The target was the type II secretion system protein GspE N-terminal domain-containing protein from Nitrospina sp.

Target sequence: MGYFRLGLNNRMREKMHFSTYLLENEFVTAEELESALREQQTLRPTLGELAMERGWVSRKGIFKILRSQYKASQKGKRFGEIAVGLDMLTVLQVDELVLSQNHPSNFIGEILLSQGKLSVSSLIKALSGFNKILKIQNTL

Starting nanobody, numbered sequentially along the chain: QVQLQESGGGLVQAGGSLRLSCAASGSISSIRYMTWYRQAPGKQREWVATMAFLGRKGYASSVEGRFTLSRDNAKNTVYLQMNSLKPEDTAVYYCNLRDRSGNYWGQGTQVTVSS

The predicted pose of the binder on its target:
Amino acid sequence: MGYFRLGLNNRMREKMHFSTYLLENEFVTAEELESALREQQTLRPTLGELAMERGWVSRKGIFKILRSQYKASQKGKRFGEIAVGLDMLTVLQVDELVLSQNHPSNFIGEILLSQGKLSVSSLIKALSGFNKILKIQNTL
Amino acid sequence: QVQLQESGGGLVQAGGSLRLSCAASGSISSIRYMTWYRQAPGKQREWVATMAFLGRKGYASSVEGRFTLSRDNAKNTVYLQMNSLKPEDTAVYYCNLRDRSGNYWGQGTQVTVSS
Repeated sequence: MGYFRLGLNNRMREKMHFSTYLLENEFVTAEELESALREQQTLRPTLGELAMERGWVSRKGIFKILRSQYKASQKGKRFGEIAVGLDMLTVLQVDELVLSQNHPSNFIGEILLSQGKLSVSSLIKALSGFNKILKIQNTL
Repeated sequence: QVQLQESGGGLVQAGGSLRLSCAASGSISSIRYMTWYRQAPGKQREWVATMAFLGRKGYASSVEGRFTLSRDNAKNTVYLQMNSLKPEDTAVYYCNLRDRSGNYWGQGTQVTVSS
């Protein structure tokens, strides 16, 4: 989930993302969406930042995890896995942090409004249309 | 309530430099994002740069390498150092603060780069 794709042909099982919906339904141009996604990348907090904000890990602890992750990057271990392995976070704490990364304040729609690329009325229309697609995708 | 005070705009010749300041006051949470946007006459508003709460920085491709963010946490102030200015950087620059309680905008400061 981090790059534009104009078609669904290559990943037929992948759920449609709101940003893809906006582009395919011409609510925004590709250039406008790219600008918003670059900003979103900056706004999305890392697990380390969230752990520090909650007081669960010190700044020194973050550097220890990151140094370990640099070594373990060739093994495919992620920040949360290393933090748990070092007894710096629990599995439950990592799960909570992962949920917190997707906080609505980093919503691409809000970013597009802030950049002036989308009106409030257009965002409401886009959300309504996208929610209909989500209901279809979530039908058992 | 949050208030934003922008300063540092002005007129400068191409190739010159300016430093913009955005000072935030009021009830500000520790998790906050301070963003610069700009809008030239007749154009859509454009993202310029964002400072995240732990000091991560992001820049639009049009300003990367020329503009630099910095901050003074004691003063709740973010600075935008603008170097190698070009006429196309001419715009009103707006500061935006986003935190848990809201999304706040400054009044804007004019930057004019003459050729």

All structures and binding outcomes here are computer predictions, not measurements.

Round 1 mutated the binder's Tyr33 to Thr, at a CDR1 position that rested against the target's Leu43. The mutation seemed inconsequential for predicted binding, and the starting design remained the template, the best design so far and the basis for further mutations. Threonine still reached Leu43, suggesting that this contact did not require a ring. Elsewhere, the binder's Arg56 gained a hydrogen bond to the backbone of target Gln41, while its Ile31 and Arg100 lost interactions with target Glu53.

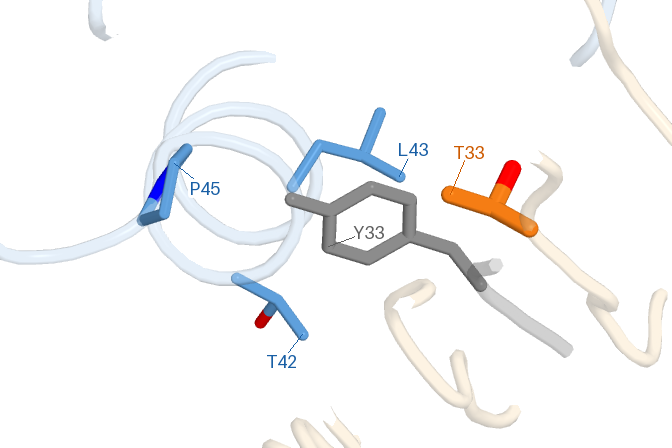
Tyr33 to Thr near Thr42, Leu43 and Pro45, with the old side chain gray, the new one orange and target residues blue. In every panel, a dashed line is a polar contact in that particular model; the discussion ignores those that don't recur across predictions.

Round 2 combined Tyr33 to Glu with Phe53 to Thr, replacing the binder rings that lay against target Leu43 and Glu49, respectively. The predicted verdict was a large loss. No reliable bound arrangement emerged. A charge beside a leucine and the loss of aromatic surface in CDR2 were both plausible costs, but they could not be separated.

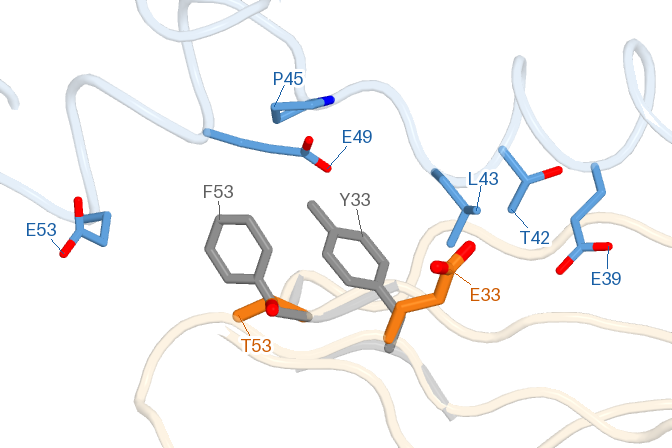
Tyr33 to Glu and Phe53 to Thr, overlaid on the template's pose near target Leu43, Pro45 and Glu49.

Round 3 changed Leu54 to Val, Arg56 to Ser and Arg98 to Lys. In CDR2, Leu54 had touched target Glu49, while Arg56 formed a salt bridge with it, leaned on Thr46 and hydrogen-bonded to the backbone of target Thr42 and Arg44. In CDR3, Arg98 had met target Leu43 and Ser114. The mutations rendered the binder less sticky in the model, and its placement became uncertain. Serine lacks arginine's reach and charge, and lysine offers fewer hydrogen-bonding directions, so several contacts may have suffered.

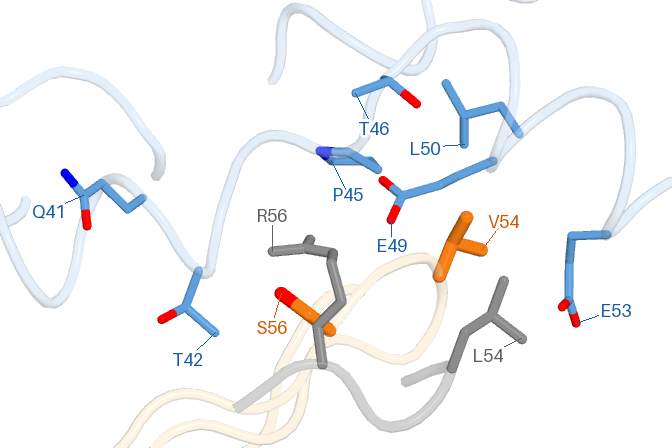
Arg56 to Ser and Leu54 to Val beside target Thr42, Thr46 and Glu49.

Round 4 paired Arg56 to Ala with Tyr59 to Asp. Besides Arg56's network, this involved a CDR2 residue whose backbone hydrogen-bonded to target Arg38. Following these mutations, the binder was expected to bind far less tightly. The model could not place it with confidence. Alanine can make none of arginine's polar side-chain contacts, a likely cost, though the aspartate may also have contributed.

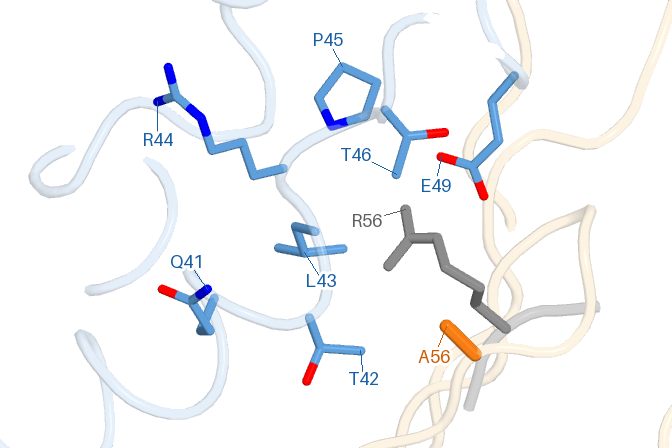
Arg56 to Ala near target Thr42, Arg44 and Glu49.

Round 5 mutated Arg56 to Asn and Lys57 to Asn, the first engaged with target Glu49 and the nearby backbone, the second only grazing target Thr42. With this pair, predicted binding weakened, and no dependable complex was found. Asparagine can donate hydrogen bonds, but it is short and neutral. Removing two positive charges near an acidic patch of the target probably hurt.

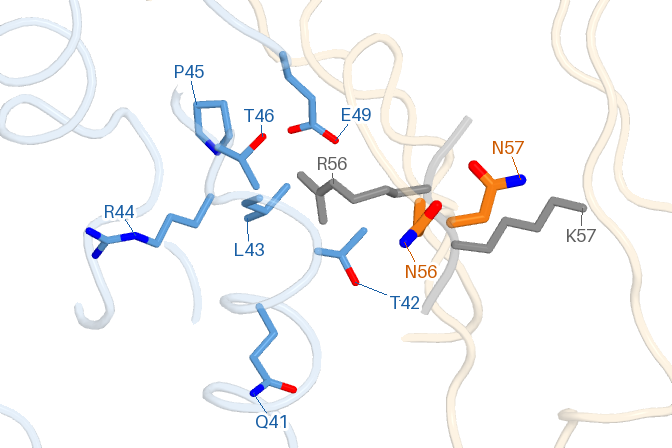
Arg56 to Asn and Lys57 to Asn near target Thr42, Arg44 and Glu49.

Round 6 introduced Thr35 to Ser, Thr50 to Tyr and Arg56 to Ser. Thr35 in CDR1 had brushed target Glu39, Thr50 in CDR2 had sat against target Thr42, and Arg56 had bridged to target Glu49. The combination appeared strongly unfavorable to predicted binding. With the geometry unresolved, crowding by the tyrosine and loss of the arginine were both possible explanations.

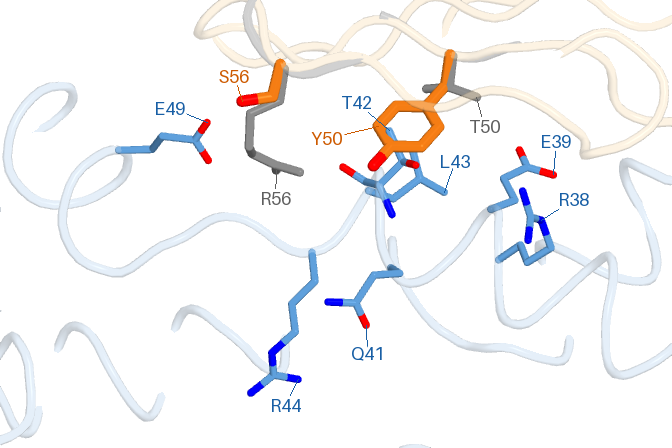
Arg56 to Ser and Thr50 to Tyr, overlaid on the template's pose near target Glu39, Thr42 and Glu49.

Round 7 tested Thr50 to Lys alone, at the binder's contact with target Thr42. The computed verdict was a loss. The binder no longer settled into a credible position. A compact threonine may fit this spot in a way that a long, charged side chain cannot, even with target Glu39 nearby.

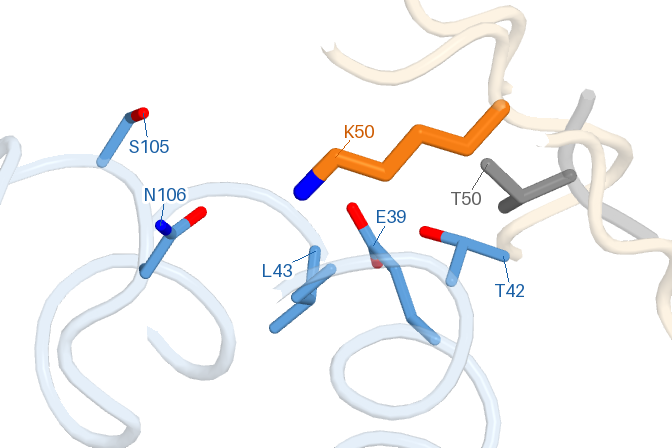
Thr50 to Lys beside target Glu39, Thr42 and Leu43.

Round 8 changed Thr50 to Trp, Arg56 to Phe and Arg100 to His. Thr50 had touched target Thr42, Arg56 had paired with target Glu49, and Arg100 in CDR3 had formed a salt bridge with target Glu53. These mutations made the binder much less sticky in the prediction, leaving its orientation in doubt. Rings had replaced both a small residue and two positive ones, so bulk and lost charge could each have mattered.

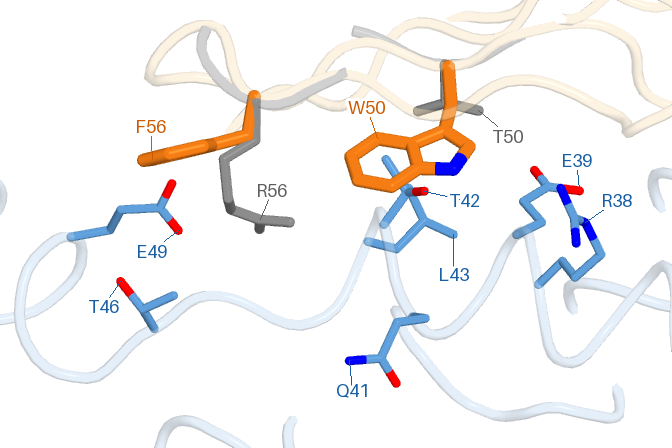
Arg56 to Phe and Thr50 to Trp, overlaid on the template's pose near target Thr42, Leu43 and Glu49.

Round 9 combined Ile31 to Leu, Arg32 to Asn and Arg98 to Phe. In CDR1, Ile31 had leaned on target Glu53 and Arg32 had no lasting partner, while Arg98 had touched target Leu43 and hydrogen-bonded to Ser114. Following the three mutations, the binder was predicted to bind less tightly. No trustworthy contacts could be read. Phenylalanine cannot reproduce arginine's hydrogen bonding, which offered one possible reason.

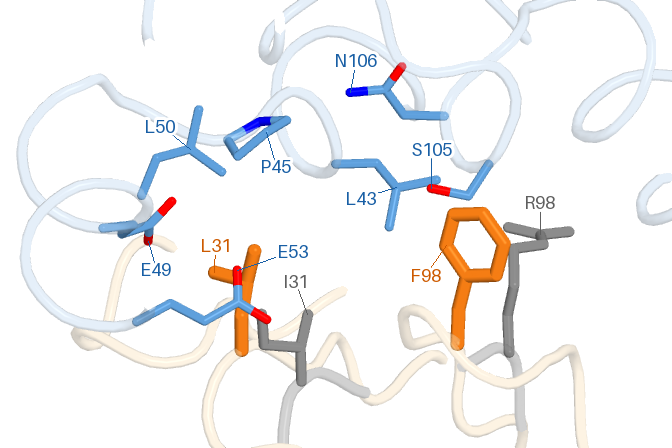
Arg98 to Phe and Ile31 to Leu near target Leu43, Glu53 and Ser105.

Round 10 made Ile31 to Leu by itself, again at the contact with target Glu53. With this mutation, predicted binding improved, and the variant became the template. Leucine lay against the same glutamate, so the contacts did not explain the gain, though its different branching may have fitted better. The result suggested that round 9 had suffered from one or both arginine replacements.

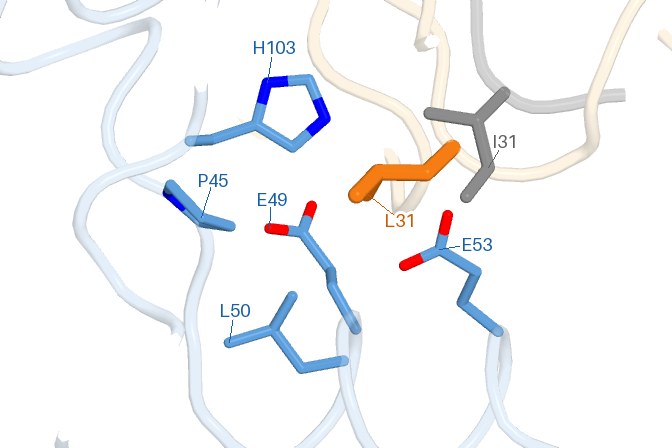
Ile31 to Leu near target Leu50, Glu53 and His103.

Round 11 mutated Tyr33 to Trp, Phe53 to Asp and Arg56 to Leu. In the new template, Tyr33 touched target Leu43 and hydrogen-bonded to its backbone, Phe53 covered target Glu49 and Met52, and Arg56 retained its network. The set seemed highly unfavorable to modelled binding, and no convincing complex formed. Adding a negative charge near target Glu49 while removing its positive partner could have turned attraction into repulsion. The tryptophan's share was unknown.

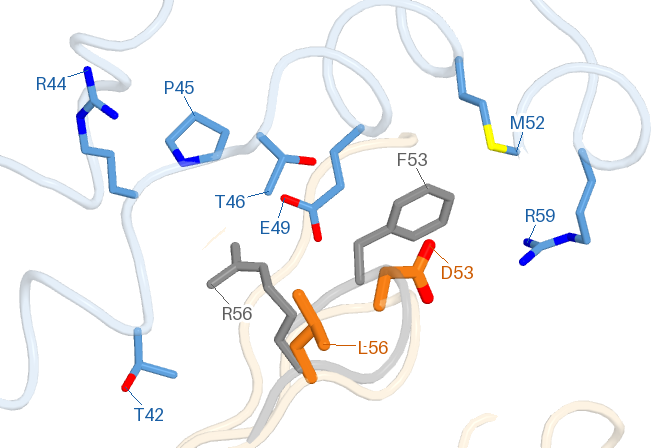
Arg56 to Leu and Phe53 to Asp, overlaid on the template's pose near target Thr46, Glu49 and Met52.

Round 12 tried Arg56 to Asn alone, at the residue linking target Glu49 to the backbone of target Thr42 and Arg44. The verdict was a large predicted loss, with no secure placement of the binder. This isolated position 56 as important. Arginine's long side chain ends in a positive group that donates several hydrogen bonds at once, which probably explains why no variant replacing it had held up.

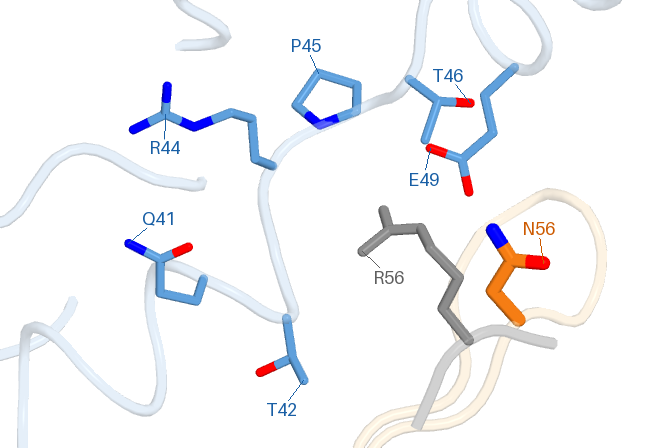
Arg56 to Asn beside target Thr42, Arg44, Thr46 and Glu49.

Round 13 changed Phe53 to Lys and Leu54 to Ile, two binder residues that both rested on target Glu49 and Met52. The pair left the binder far less sticky by the model's estimate, and the interface could not be defined. A positive charge near the glutamates was evidently not enough. This patch may prefer well-shaped nonpolar cover, although either mutation could have caused the loss.

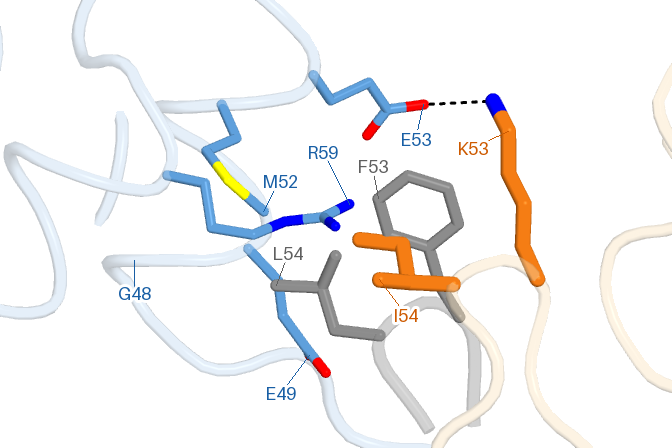
Leu54 to Ile and Phe53 to Lys near target Glu49, Met52 and Glu53.

Round 14 paired Lys57 to Thr with Arg100 to Ser. Lys57 had only skimmed target Thr42, whereas Arg100 had a salt bridge to target Glu53. Following these mutations, the binder was expected to bind more tightly, and both entered the template. Thr57 still skimmed Thr42, and Ser100 lightly touched target His103. The binder's Ser30 now hydrogen-bonded to target Glu53, and its Phe53 gained contact with target Pro45 and Glu53, although Arg56 drew away from target Thr46. The salt bridge was thus dispensable, perhaps because the loops could resettle without it, but neither mutation could be credited alone.

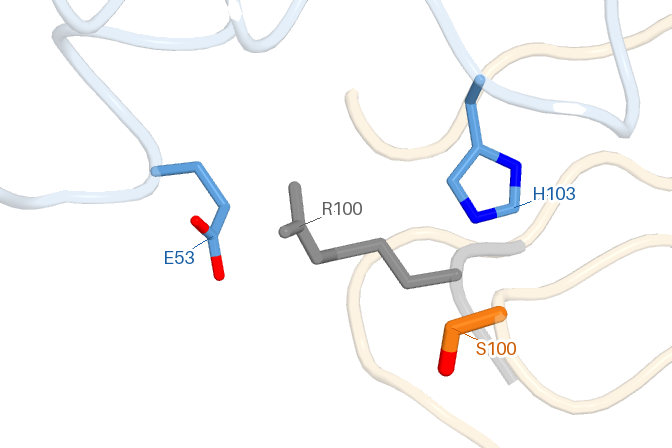
Arg100 to Ser near target Glu53 and His103.

Round 15 combined Tyr33 to Phe with Arg98 to Glu. Tyr33 had touched target Leu43 and bonded to its backbone. Arg98 by now formed a salt bridge with target Glu39, lay against Leu43 and Ser105, and hydrogen-bonded to Ser114. With these mutations, predicted binding weakened sharply, and the binding mode became unclear. Reversing the charge opposite Glu39 was a likely cause, though the tyrosine's hydroxyl had also been removed.

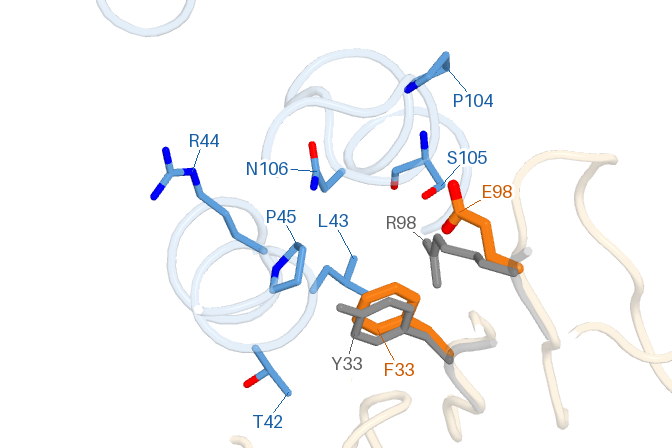
Arg98 to Glu and Tyr33 to Phe, overlaid on the template's pose near target Leu43, Pro45 and Ser105.

Round 16 mutated the binder's Ser100 to His, where the serine had made only glancing contact with target His103. The mutation appeared very unfavorable to predicted binding. Histidine found no consistent partner on the target, and so small a change in contacts did not account for the drop. Since the longer arginine had been tolerated here, size alone was an unlikely reason, and the rigid ring may have disturbed CDR3.

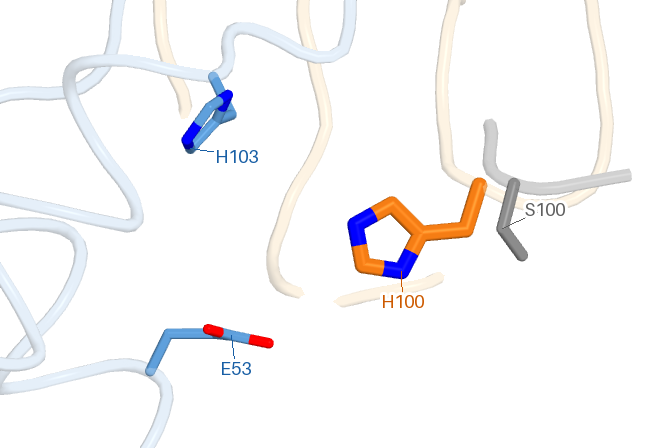
Ser100 to His near target Glu53 and His103.

Round 17 introduced Tyr33 to Phe, Tyr59 to Asn and Asn103 to Gln. These binder residues had hydrogen-bonded to the target's Leu43 backbone, Arg38 and Ser114, respectively. The predicted verdict was a gain, and all three joined the template. Phe33 gave up the hydrogen bond but lay against both Leu43 and Pro45, nonpolar partners that suit a plain ring. Asn59 kept the bond to Arg38, which needs only its backbone, and Gln103 in CDR3 kept the one to Ser114. The binder's Arg98 added a bond to the backbone of target Ser105. Credit could not be divided, but tolerance of Phe33 here pointed to Arg98 to Glu as the main problem in round 15.

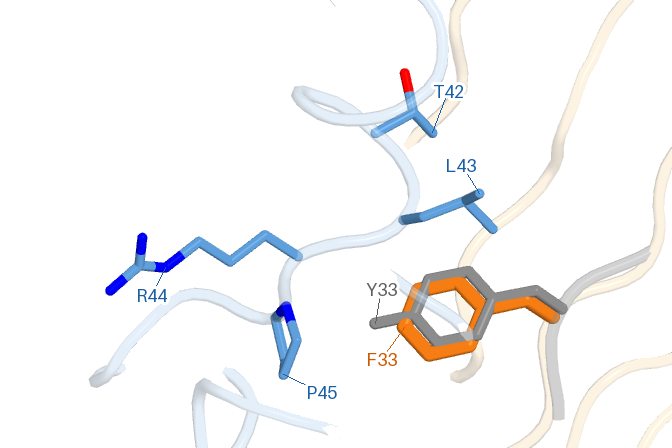
Tyr33 to Phe beside target Leu43 and Pro45.

Round 18 changed Leu31 to Pro and Arg98 to Ser. Leu31 had rested on target Glu53, and Arg98 had engaged target Glu39, Leu43, Ser105 and Ser114. The mutations rendered the binder much less sticky in the computed complex. Pro31 merely brushed target His103, and Ser98 retained only a hydrogen bond to target Ser105. Serine was probably too short to span the arginine's partners, and proline may also have reshaped CDR1.

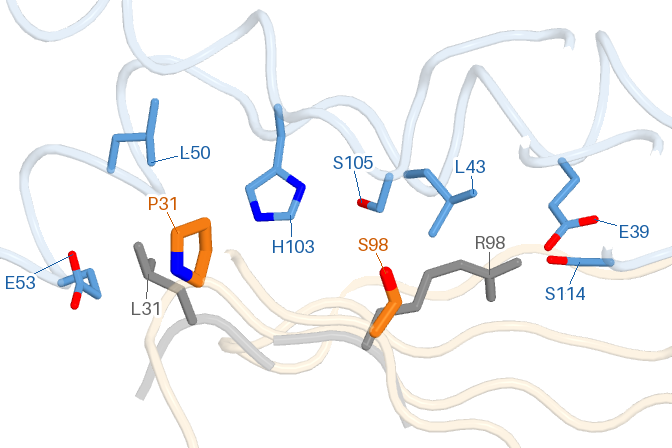
Arg98 to Ser and Leu31 to Pro near target Glu39, Glu53, Ser105 and Ser114.

The best design was the template from round 17, carrying Ile31 to Leu, Tyr33 to Phe, Lys57 to Thr, Tyr59 to Asn, Arg100 to Ser and Asn103 to Gln. It was predicted to bind far better than the starting nanobody, with a confidently modelled interface.

Final sequence: QVQLQESGGGLVQAGGSLRLSCAASGSISSLRFMTWYRQAPGKQREWVATMAFLGRTGNASSVEGRFTLSRDNAKNTVYLQMNSLKPEDTAVYYCNLRDSSGQYWGQGTQVTVSS

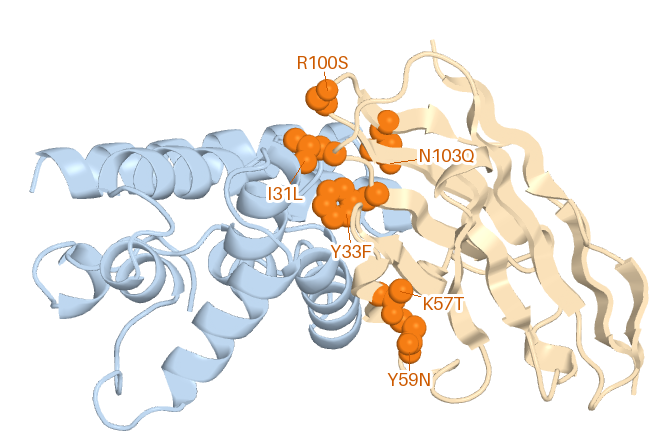
The final complex, with the target pale blue, the binder pale orange and the mutated side chains shown as orange spheres.

Against this target, the predictions favored two binder arginines with several partners each. Arg56 tied target Glu49 to the backbone of Gln41, Thr42 and Arg44, and Arg98 linked target Glu39, Ser105 and Ser114. Every variant replacing either fared worse, although only Arg56 was tested alone.

Around them, the predictions favored nonpolar binder residues: Leu31 against target Glu53, Phe33 over Leu43 and Pro45, and Phe53 and Leu54 across the patch around Glu49. Compact Thr50 suited target Thr42, and small polar residues served at binder positions 57, 59 and 100. The framework, never mutated, supplied the rest, with Tyr37 and Trp47 at target Glu39 and Gln115, Arg45 and Trp105 at Ser114, Gln44 at Glu32, and Glu64 at Arg38.

The predictions disfavored lysine at binder position 50 and histidine at 100. Less directly, they argued against large rings at 50, polar or charged replacements for Phe53, and acidic residues facing the target's glutamates.